# Side chain by side chain: a nanobody against a HIT family hydrolase

The target was a HIT family hydrolase from Parvibaculaceae, possibly one domain of it: MTWVFWQLAEWRLPQIKAESIAKPSPFETMAEDVWVAQTANAFAIEVVKEKLAPVHLLVISKERYATILDVPPEVRGEMINFAVDLARTYGVADSGFRLTTNTNPQGAQTVYHVHIHVIGGRQMGWLG

The starting nanobody was: EVQLVESGGGLVQAGGSLRLSCVASGITISRNLMAWYRQPPGNERDWVATILKDRANSADSVKGRFTVSRDNAKNTLYLQMNSLEPEDTATYYCWDLYNKIWGQGTLVTVSS

Modelled complex:
Amino acid sequence: MTWVFWQLAEWRLPQIKAESIAKPSPFETMAEDVWVAQTANAFAIEVVKEKLAPVHLLVISKERYATILDVPPEVRGEMINFAVDLARTYGVADSGFRLTTNTNPQGAQTVYHVHIHVIGGRQMGWLG
Amino acid sequence: EVQLVESGGGLVQAGGSLRLSCVASGITISRNLMAWYRQPPGNERDWVATILKDRANSADSVKGRFTVSRDNAKNTLYLQMNSLEPEDTATYYCWDLYNKIWGQGTLVTVSS
């Protein structure tokens, strides 16, 4: 029963992409008062629900790009540098952190507005 | 017109203290991620400390000795440096992430 539900959920990932692209991004409707920091082309928020680690941030592009493939190279670089600066600010640079951005259905992307997770403050598991 | 100006550097004996200032003009730094970097003679620029709102952290090499802070009313970033060591000799730079600007630097020399 459990493995069947997992297969059905993964089967829906291509449809989830189409549905996400067709609707306004949840990041576009977000109030600016939750932004903890910003750059010219990106902003950051703290994840408060369903945190993956004691430090969990999202670095989000201001312009809606569906995937990281659509992001101009200079904006990609800006977002990565921003994520690193945030890891330093949140005290996980030396202990260790993970940057993760999901791309397309097999990458398990569910929100088609590019964002990078900054995850740290505990021992991370192996990628899987 | 937009600039960051560091000051407070100088010669100090090992074990001493200094407070560096970074005065911002043409911009407001209160909500920006601000950082101190340093460049030892003949070396690359290294991260020292970062502040965002009330959250601050510093590199392991200076942790417990250096403290970054900000006075929003004066639009000024500070670096309090205690228990200085000769290895802390460097030019210290202020950095504003949002505006992508550096100050011109202030030289700190720590003598034995």
């Amino acid at each position: 029963m459990t493995w069947v539900f997992w297969q059905l959920a993964e089967w829906r990932l291509p449809q989830i992409k189409a549905e996400s692209i067709a609707k306004p991004s949840p990041f576009e409707t977000m109030a600016e008062d939750v932004w903890v920091a910003q750059t010219a082309n990106a902003f950051a928020i703290e994840v408060v629900k369903e945190k993956l680690a004691p430090v969990h941030l999202l670095v989000i592009s201001k312009e809606r790009y569906a995937t990281i493939l659509d992001v101009p190279p200079e904006v990609r670089g800006e977002m990565i540098n921003f994520a690193v600066d945030l890891a330093r600010t949140y005290g996980v640079a030396d202990s260790g952190f993970r940057l993760t951005t999901n791309t397309n259905p097999q990458g398990a992307q569910t929100v088609y507005h590019v964002h990078i997770h900054v995850i740290g403050g505990r021992q991370m598991g192996w990628l899987g | 017109e937009v600039q960051l100006v560091e000051s407070g550097g100088g010669l100090v004996q090992a074990g001493g203290s200094l407070r560096l200032s970074c005065v911002a003009s043409g911009i407001t730094i209160s909500r920006n991620l601000m950082a101190w970097y340093r460049q030892p003679p003949g070396n690359e620029r290294d991260w020292v400390a970062t502040i965002l709102k009330d959250r601050a952290n510093s590199a392991d090499s200076v942790k417990g000795r250096f403290t970054v802070s900000r006075d929003n009313a004066k639009n000024t970033l500070y670096l309090q440096m205690n228990s200085l060591e000769p290895e802390d000799t460097a030019t210290y730079y202020c950095w504003d992430l949002y505006n992508k600007i550096w100050g011109q630097g202030t030289l700190v020399t720590v003598s034995s």

The site combined a target stretch from Glu32 to Ala40 with a helix carrying Phe82, Asp85, Arg88, Thr89 and Tyr90. The nanobody's CDR2 loop sat around target Thr89, its CDR3 lay against target Gln38, Thr39 and Phe82, and its framework met target Arg88. Numbering is sequential along each chain and follows no antibody scheme.

All structures and binding effects here were computed, and would need testing in the lab. Each mutant carried replacements in the nanobody and was compared with the running best, initially the starting design.

## 1. Asn57 to Thr, Leu97 to Phe

Changing Asn57 to Thr and Leu97 to Phe made the modelled interaction much weaker. Asn57 in CDR2 had hydrogen-bonded to the backbone of target Thr89, while Leu97 in CDR3 had rested against target Thr39, Phe82 and Asp85. Threonine has less reach than asparagine and phenylalanine is bulkier than leucine, but the mutant could not be placed reliably, so the cause remained unclear.

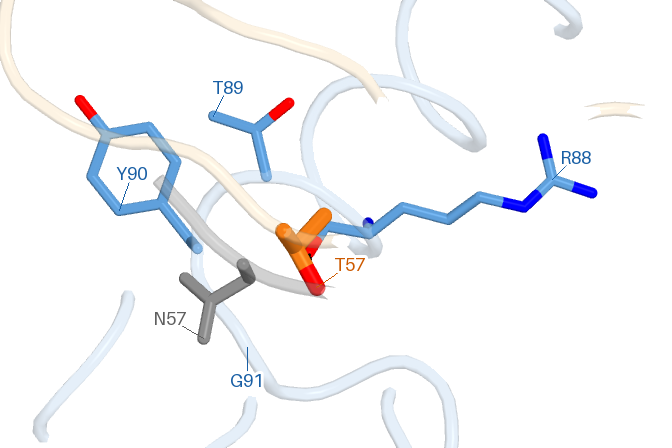
Asn57 to Thr near target Arg88, Thr89 and Gly91, with the old side chain gray, the new one orange and target residues blue. Only one of the repeated predictions is pictured each time, with dashes for its possible hydrogen bonds; the text goes by what most predictions agree on, which may be fewer bonds.

## 2. Leu33 to Asn, Arg55 to Tyr

With Leu33 to Asn and Arg55 to Tyr, the modelled interaction got far weaker. Leu33 in CDR1 had leaned on target Asp85, and Arg55 in CDR2 had formed a salt bridge with target Glu46. No dependable pose emerged. Putting a polar amide where a hydrocarbon chain had packed may have contributed.

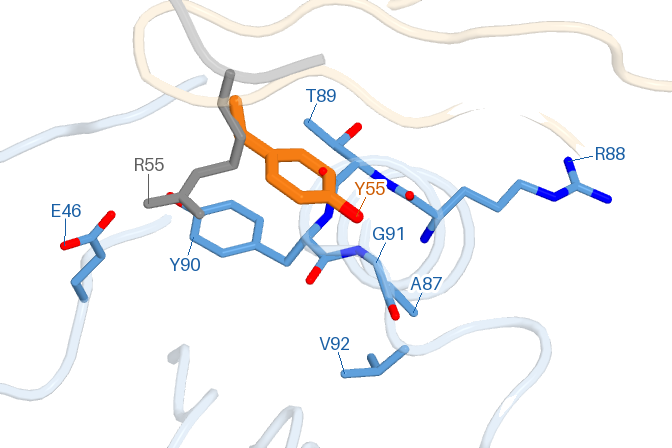
Arg55 to Tyr, laid onto the earlier design's pose, with target Glu46, Thr89 and Tyr90.

## 3. Leu52 to Phe, Arg55 to Asp

Leu52 to Phe, paired with Arg55 to Asp, greatly weakened the modelled interaction. Leu52 in CDR2 had fitted against target Ala37 and Thr89. A ring might crowd that spot, and Asp55 might repel target Glu46, though the mutant's position was too uncertain to check either idea.

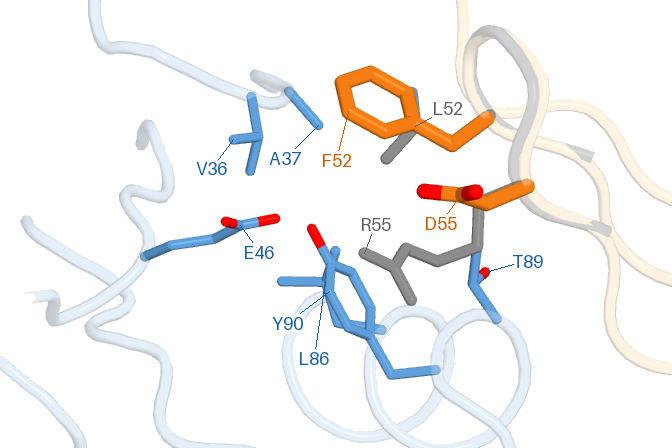
Leu52 to Phe and Arg55 to Asp, laid onto the earlier pose, with target Ala37, Glu46 and Thr89.

## 4. Leu33 to Tyr, Lys53 to Arg

The mutant carrying Leu33 to Tyr and Lys53 to Arg had a much weaker modelled interaction. Lys53 in CDR2 had only grazed target Trp35 and Val36, and arginine preserved its charge. The large tyrosine beside the target helix seemed the likelier problem, but there was no trustworthy pose to confirm it.

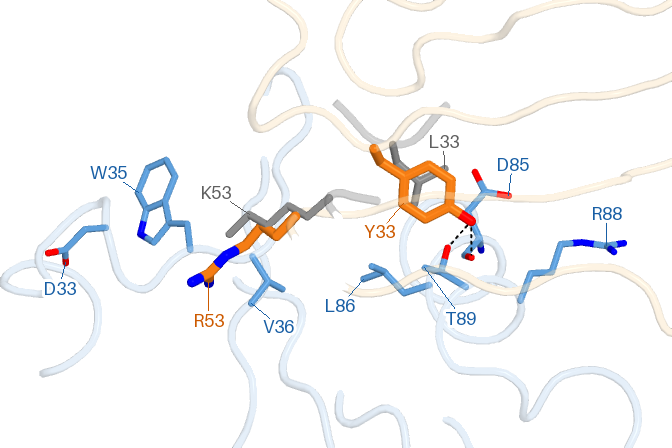
Leu33 to Tyr and Lys53 to Arg, with target Trp35, Val36, Asp85 and Leu86.

## 5. Arg31 to Met, Thr50 to Phe

After Arg31 to Met and Thr50 to Phe, the modelled interaction weakened sharply. Arg31 in CDR1 had made no lasting contact, whereas Thr50 in CDR2 had sat directly against target Thr89. Phenylalanine may have been too large for that space, although the mutant's placement was unresolved.

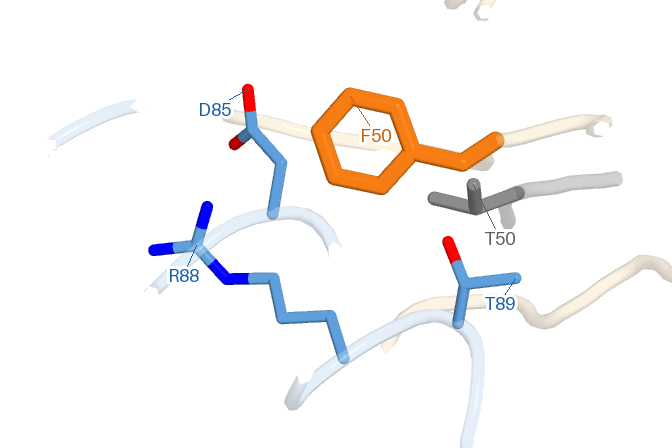
Thr50 to Phe beside target Asp85, Arg88 and Thr89.

## 6. Leu97 to Met, Tyr98 to Ser

The CDR3 replacements Leu97 to Met and Tyr98 to Ser left the modelled interaction weaker. Methionine kept leucine's partners and also reached target Asn81. Serine gave up tyrosine's packing against target Gln38 and Thr39 for a hydrogen bond to the Gln38 backbone, perhaps a poor trade for the lost surface. Binder Asn57 also switched its hydrogen bond from the backbone of target Thr89 to that of Arg88.

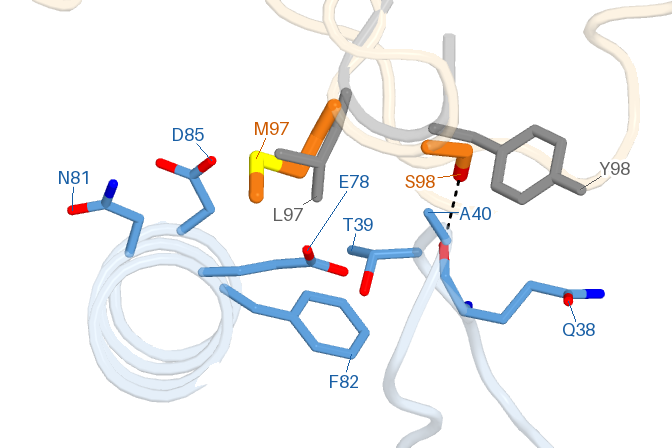
Leu97 to Met and Tyr98 to Ser, with target Gln38, Thr39, Asn81 and Phe82.

## 7. Arg55 to Thr, Tyr98 to His

Combining Arg55 to Thr with Tyr98 to His gave a far weaker modelled interaction. Threonine could not reproduce the salt bridge to target Glu46, and histidine offered a smaller, more polar ring to target Gln38 and Thr39. Without a credible pose, neither could be singled out.

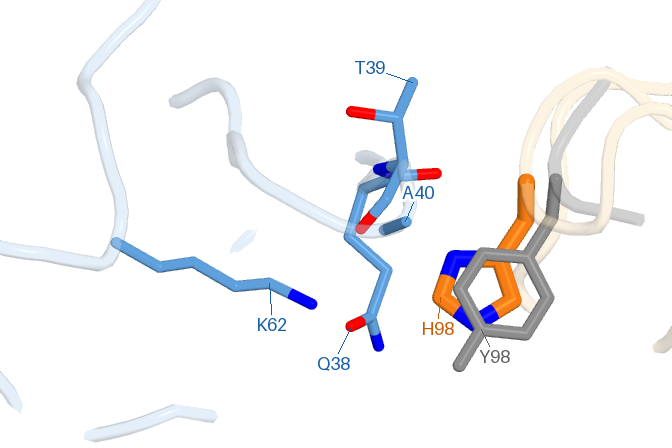
Tyr98 to His next to target Gln38, Thr39 and Ala40.

## 8. Arg31 to Gln, Tyr98 to Leu

With Arg31 to Gln and Tyr98 to Leu, the modelled interaction got stronger, and this mutant became the running best. Leucine covered target Gln38 and Thr39 as tyrosine had, suggesting that a ring was unnecessary there. Gln31, like the arginine before it, had no stable partner, and binder Asn57 lost its hydrogen bond to target Thr89. The contacts did not explain the gain.

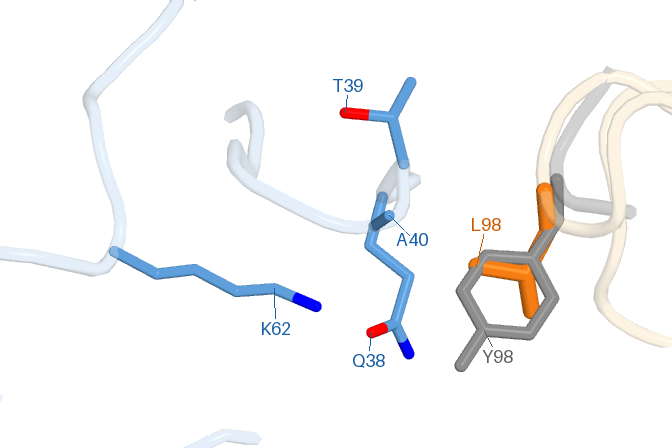
Tyr98 to Leu next to target Gln38, Thr39 and Ala40.

## 9. Thr50 to Ser, Arg55 to Leu

Changing Thr50 to Ser and Arg55 to Leu strengthened the modelled interaction, and both were carried forward. Serine still touched target Thr89. Leucine gave up the salt bridge to target Glu46 but stayed against Thr89 and Tyr90, whose methyl group and ring suit a nonpolar neighbour.

Binder Asn57 regained its bond to the target Thr89 backbone and met Gly91, while binder Leu52 lost contact with Thr89. The smaller side chains may have let CDR2 settle more comfortably around the end of the helix.

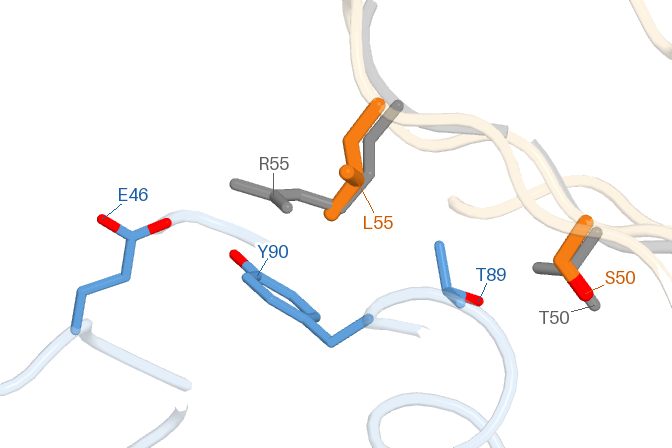
Arg55 to Leu and Thr50 to Ser, with target Glu46, Thr89 and Tyr90.

## 10. Leu33 to Val, Leu55 to Tyr

Leu33 to Val and Leu55 to Tyr together made the modelled interaction much weaker. Leu33 had by now been packing against target Asp85 and Leu86, but the shorter valine only brushed the target, probably leaving a gap. Tyr55 hydrogen-bonded to target Glu46 and kept Tyr90, while losing leucine's contact with Thr89.

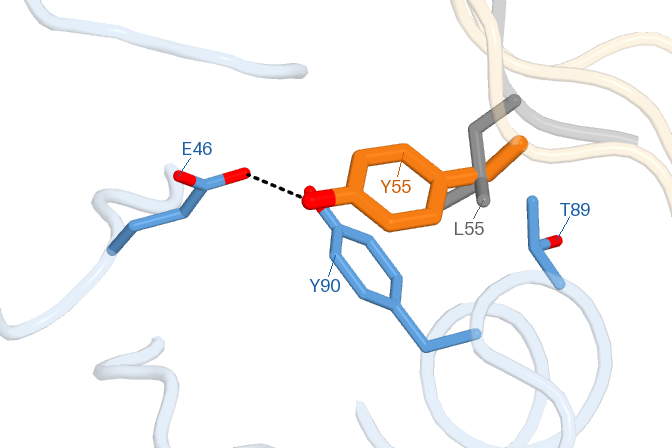
Leu55 to Tyr among target Glu46, Thr89 and Tyr90.

## 11. Asn57 to Asp, Leu97 to Ile

Following Asn57 to Asp and Leu97 to Ile, the modelled interaction became far weaker. Isoleucine retained leucine's partners, but Asp57 lost both the hydrogen bond and the packing with target Thr89, keeping only Gly91. Aspartate lacks the amide group that can donate to a backbone carbonyl, a plausible cause. The backbone of binder Asp60 also lost a hydrogen bond to target Asp94.

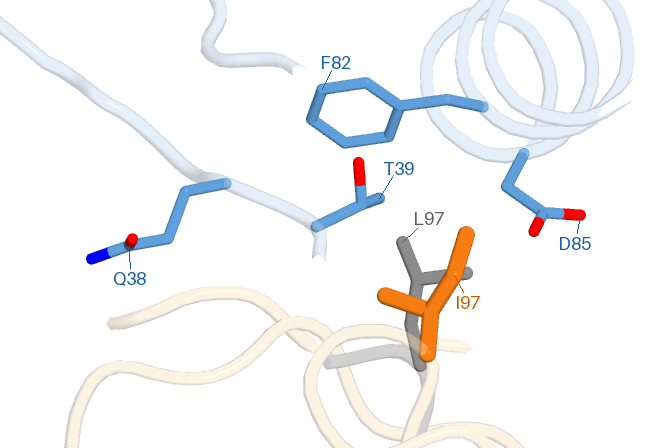
Leu97 to Ile beside target Thr39, Phe82 and Asp85.

## 12. Leu55 to Arg, Leu97 to Tyr

Pairing Leu55 to Arg with Leu97 to Tyr greatly weakened the modelled interaction. Arginine restored the salt bridge to target Glu46 but did not pack against Thr89. Tyrosine hydrogen-bonded to target Asp85 while abandoning Thr39 and Phe82. Binder Leu33 changed partners and binder Asn57 lost its bond to target Thr89, suggesting that the larger ring had displaced the interface.

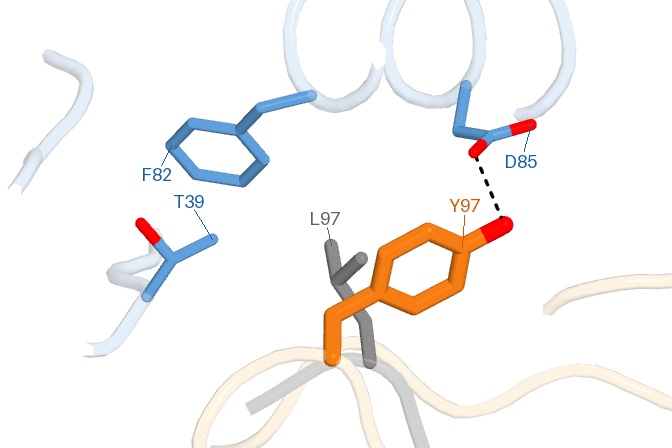
Leu97 to Tyr beside target Thr39, Phe82 and Asp85.

## 13. Ile29 to Phe, Leu33 to Ile

The CDR1 replacements Ile29 to Phe and Leu33 to Ile made the modelled interaction stronger, and both joined the running best. Position 29 made no consistent target contact before or after, and Ile33 kept leucine's contacts with target Asp85 and Leu86.

The new contacts appeared between them, where binder Gln31 now hydrogen-bonded to the backbones of target Glu32 and Trp35 and lay against Trp35. One or both replacements may have reshaped the loop, improving how a neighbouring residue was presented.

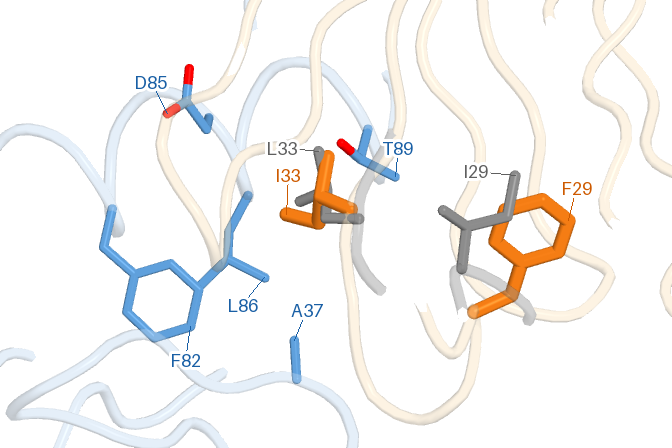
Leu33 to Ile and Ile29 to Phe, with target Ala37, Asp85 and Leu86.

## 14. Gln31 to Leu, Leu52 to Ser

With Gln31 to Leu and Leu52 to Ser, the modelled interaction got much weaker. Leu31 kept a backbone-to-backbone bond with target Gln38, but its nonpolar side chain could not make glutamine's hydrogen bonds to target Glu32, Trp35 and Gln38. Ser52 hardly reached the target, where leucine had covered Val36 and Ala37. Binder Asn57 lost its bond to target Thr89 too, and new contacts from binder Ile33 and Lys53 apparently did not compensate.

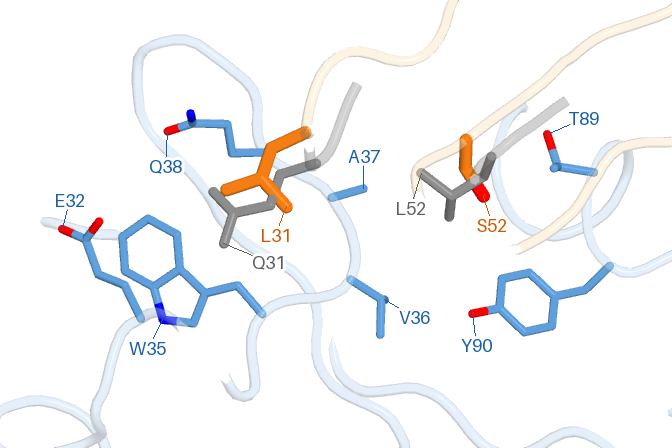
Gln31 to Leu and Leu52 to Ser, with target Glu32, Trp35, Val36, Ala37 and Gln38.

## 15. Ala56 to Leu, Asn57 to Asp

Ala56 to Leu plus Asn57 to Asp produced a far weaker modelled interaction. Position 56 in CDR2 went from no regular contact to skimming target Thr89. Asp57 again kept only target Gly91, while binder Leu55 slipped off target Thr89 and binder Asp60 lost its bond to target Asp94. The resemblance to mutant 11 pointed toward aspartate, although it was never tried alone.

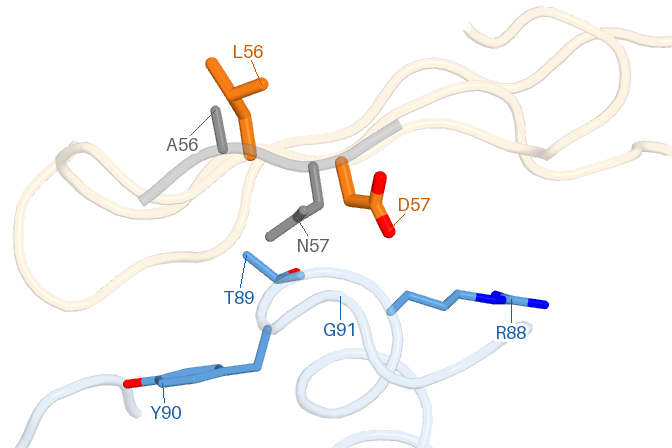
Asn57 to Asp and Ala56 to Leu near target Thr89, Tyr90 and Gly91.

## 16. Ser50 to Asp, Leu55 to Ile

After Ser50 to Asp and Leu55 to Ile, the modelled interaction was much weaker. Both positions kept their packing partners, and Asp50 added a hydrogen bond to target Thr89. However, binder Asn57 moved its bond to the target Arg88 backbone and left Gly91, and binder Asp60 lost its bond to target Asp94. Partly burying a carboxylate may have cost more than the new bond returned.

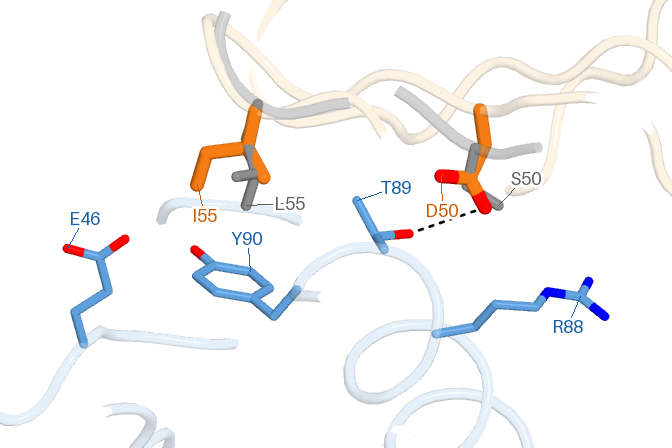
Leu55 to Ile and Ser50 to Asp, with target Arg88, Thr89 and Tyr90.

## 17. Gln31 to Lys, Leu55 to Arg

Changing Gln31 to Lys and Leu55 to Arg left the modelled interaction about the same, so the running best stayed. Lysine preserved the packing along target Trp35 to Ala37 and the bond to the Glu32 backbone, but lost glutamine's side-chain bonds to Trp35 and Gln38. Arginine exchanged packing against target Thr89 for the Glu46 salt bridge. The effects could have been small, or could have cancelled.

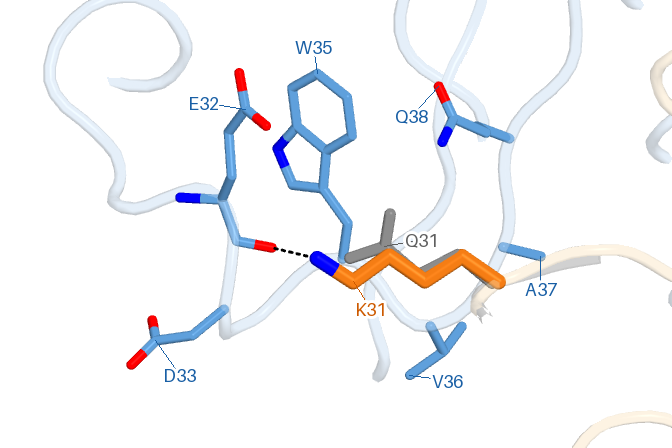
Gln31 to Lys alongside target Glu32, Trp35 and Gln38.

## 18. Gln31 to Tyr, Asn57 to Ser

Gln31 to Tyr, combined with Asn57 to Ser, sharply weakened the modelled interaction. Tyrosine lay against target Trp35, Ala37 and Gln38 but, like leucine earlier, made none of glutamine's side-chain hydrogen bonds. The shorter Ser57 bonded to the backbone of target Arg88 instead of Thr89 and lost Gly91. Removing either amide could have mattered.

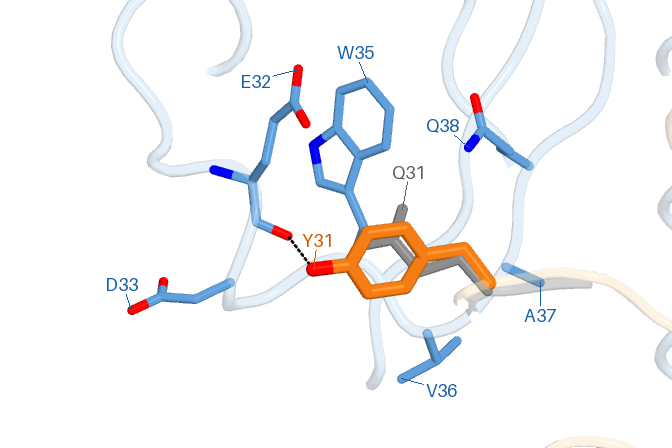
Gln31 to Tyr alongside target Glu32, Trp35, Ala37 and Gln38.

## 19. Ile51 to Thr, Leu97 to Lys

With Ile51 to Thr and Leu97 to Lys, the modelled interaction became far weaker. Position 51 in CDR2 remained at the fringe of target Thr89. Lysine kept leucine's partners and added a salt bridge to target Asp85, but placing a charge beside Phe82 may have been costly. In CDR2, Leu55 lost its packing and Asn57 its hydrogen bond with target Thr89.

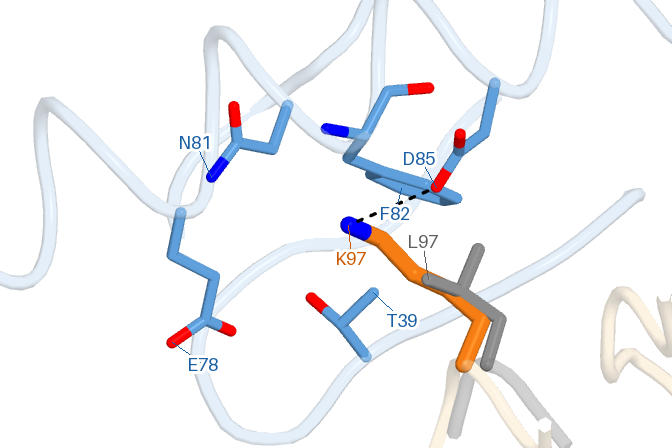
Leu97 to Lys among target Thr39, Phe82 and Asp85.

## What this target wants from a binder

The best design overall was mutant 13: EVQLVESGGGLVQAGGSLRLSCVASGITFSQNIMAWYRQPPGNERDWVASILKDLANSADSVKGRFTVSRDNAKNTLYLQMNSLEPEDTATYYCWDLLNKIWGQGTLVTVSS

It carried Ile29 to Phe, Arg31 to Gln, Leu33 to Ile, Thr50 to Ser, Arg55 to Leu and Tyr98 to Leu. Its modelled interaction was far stronger than the starting design's, and its interface was predicted with confidence.

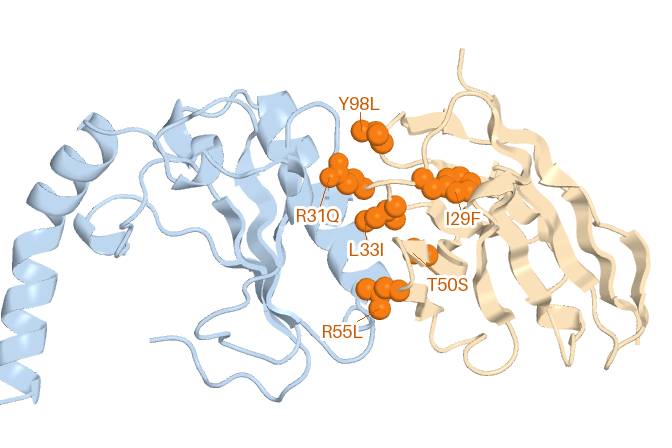
The final complex, with the target pale blue, the binder pale orange and side chains that differ from the start as orange spheres.

Because replacements came in pairs, preferences at single positions remain inferences. The predictions favored amides where the target exposed its backbone: binder Gln31 facing target Glu32 and Trp35, and binder Asn57 facing target Thr89. Lysine at binder position 31, also a hydrogen-bond donor, was tolerated alongside Arg55.

Elsewhere they favored medium-sized aliphatic side chains: Ile33 on target Asp85 and Leu86, Leu52 on target Val36 and Ala37, Leu55 on target Thr89 and Tyr90, Leu97 on target Thr39, Phe82 and Asp85, and Leu98 on target Gln38 and Thr39. A small, neutral Ser50 suited the space beside target Thr89, and binder Phe29 may have supported CDR1 indirectly. The framework contacts, Tyr37 and Trp47 with target Arg88 and Asp60 with target Asp94, were never varied.

The predictions went against mutants with aromatic rings at binder positions 31, 33, 50, 52, 55 or 97, aspartate at 50, 55 or 57, or short side chains at 33, 52 or 98. A new hydrogen bond or salt bridge was repeatedly not enough. The favored design kept close nonpolar packing while both amides reached the target's backbone.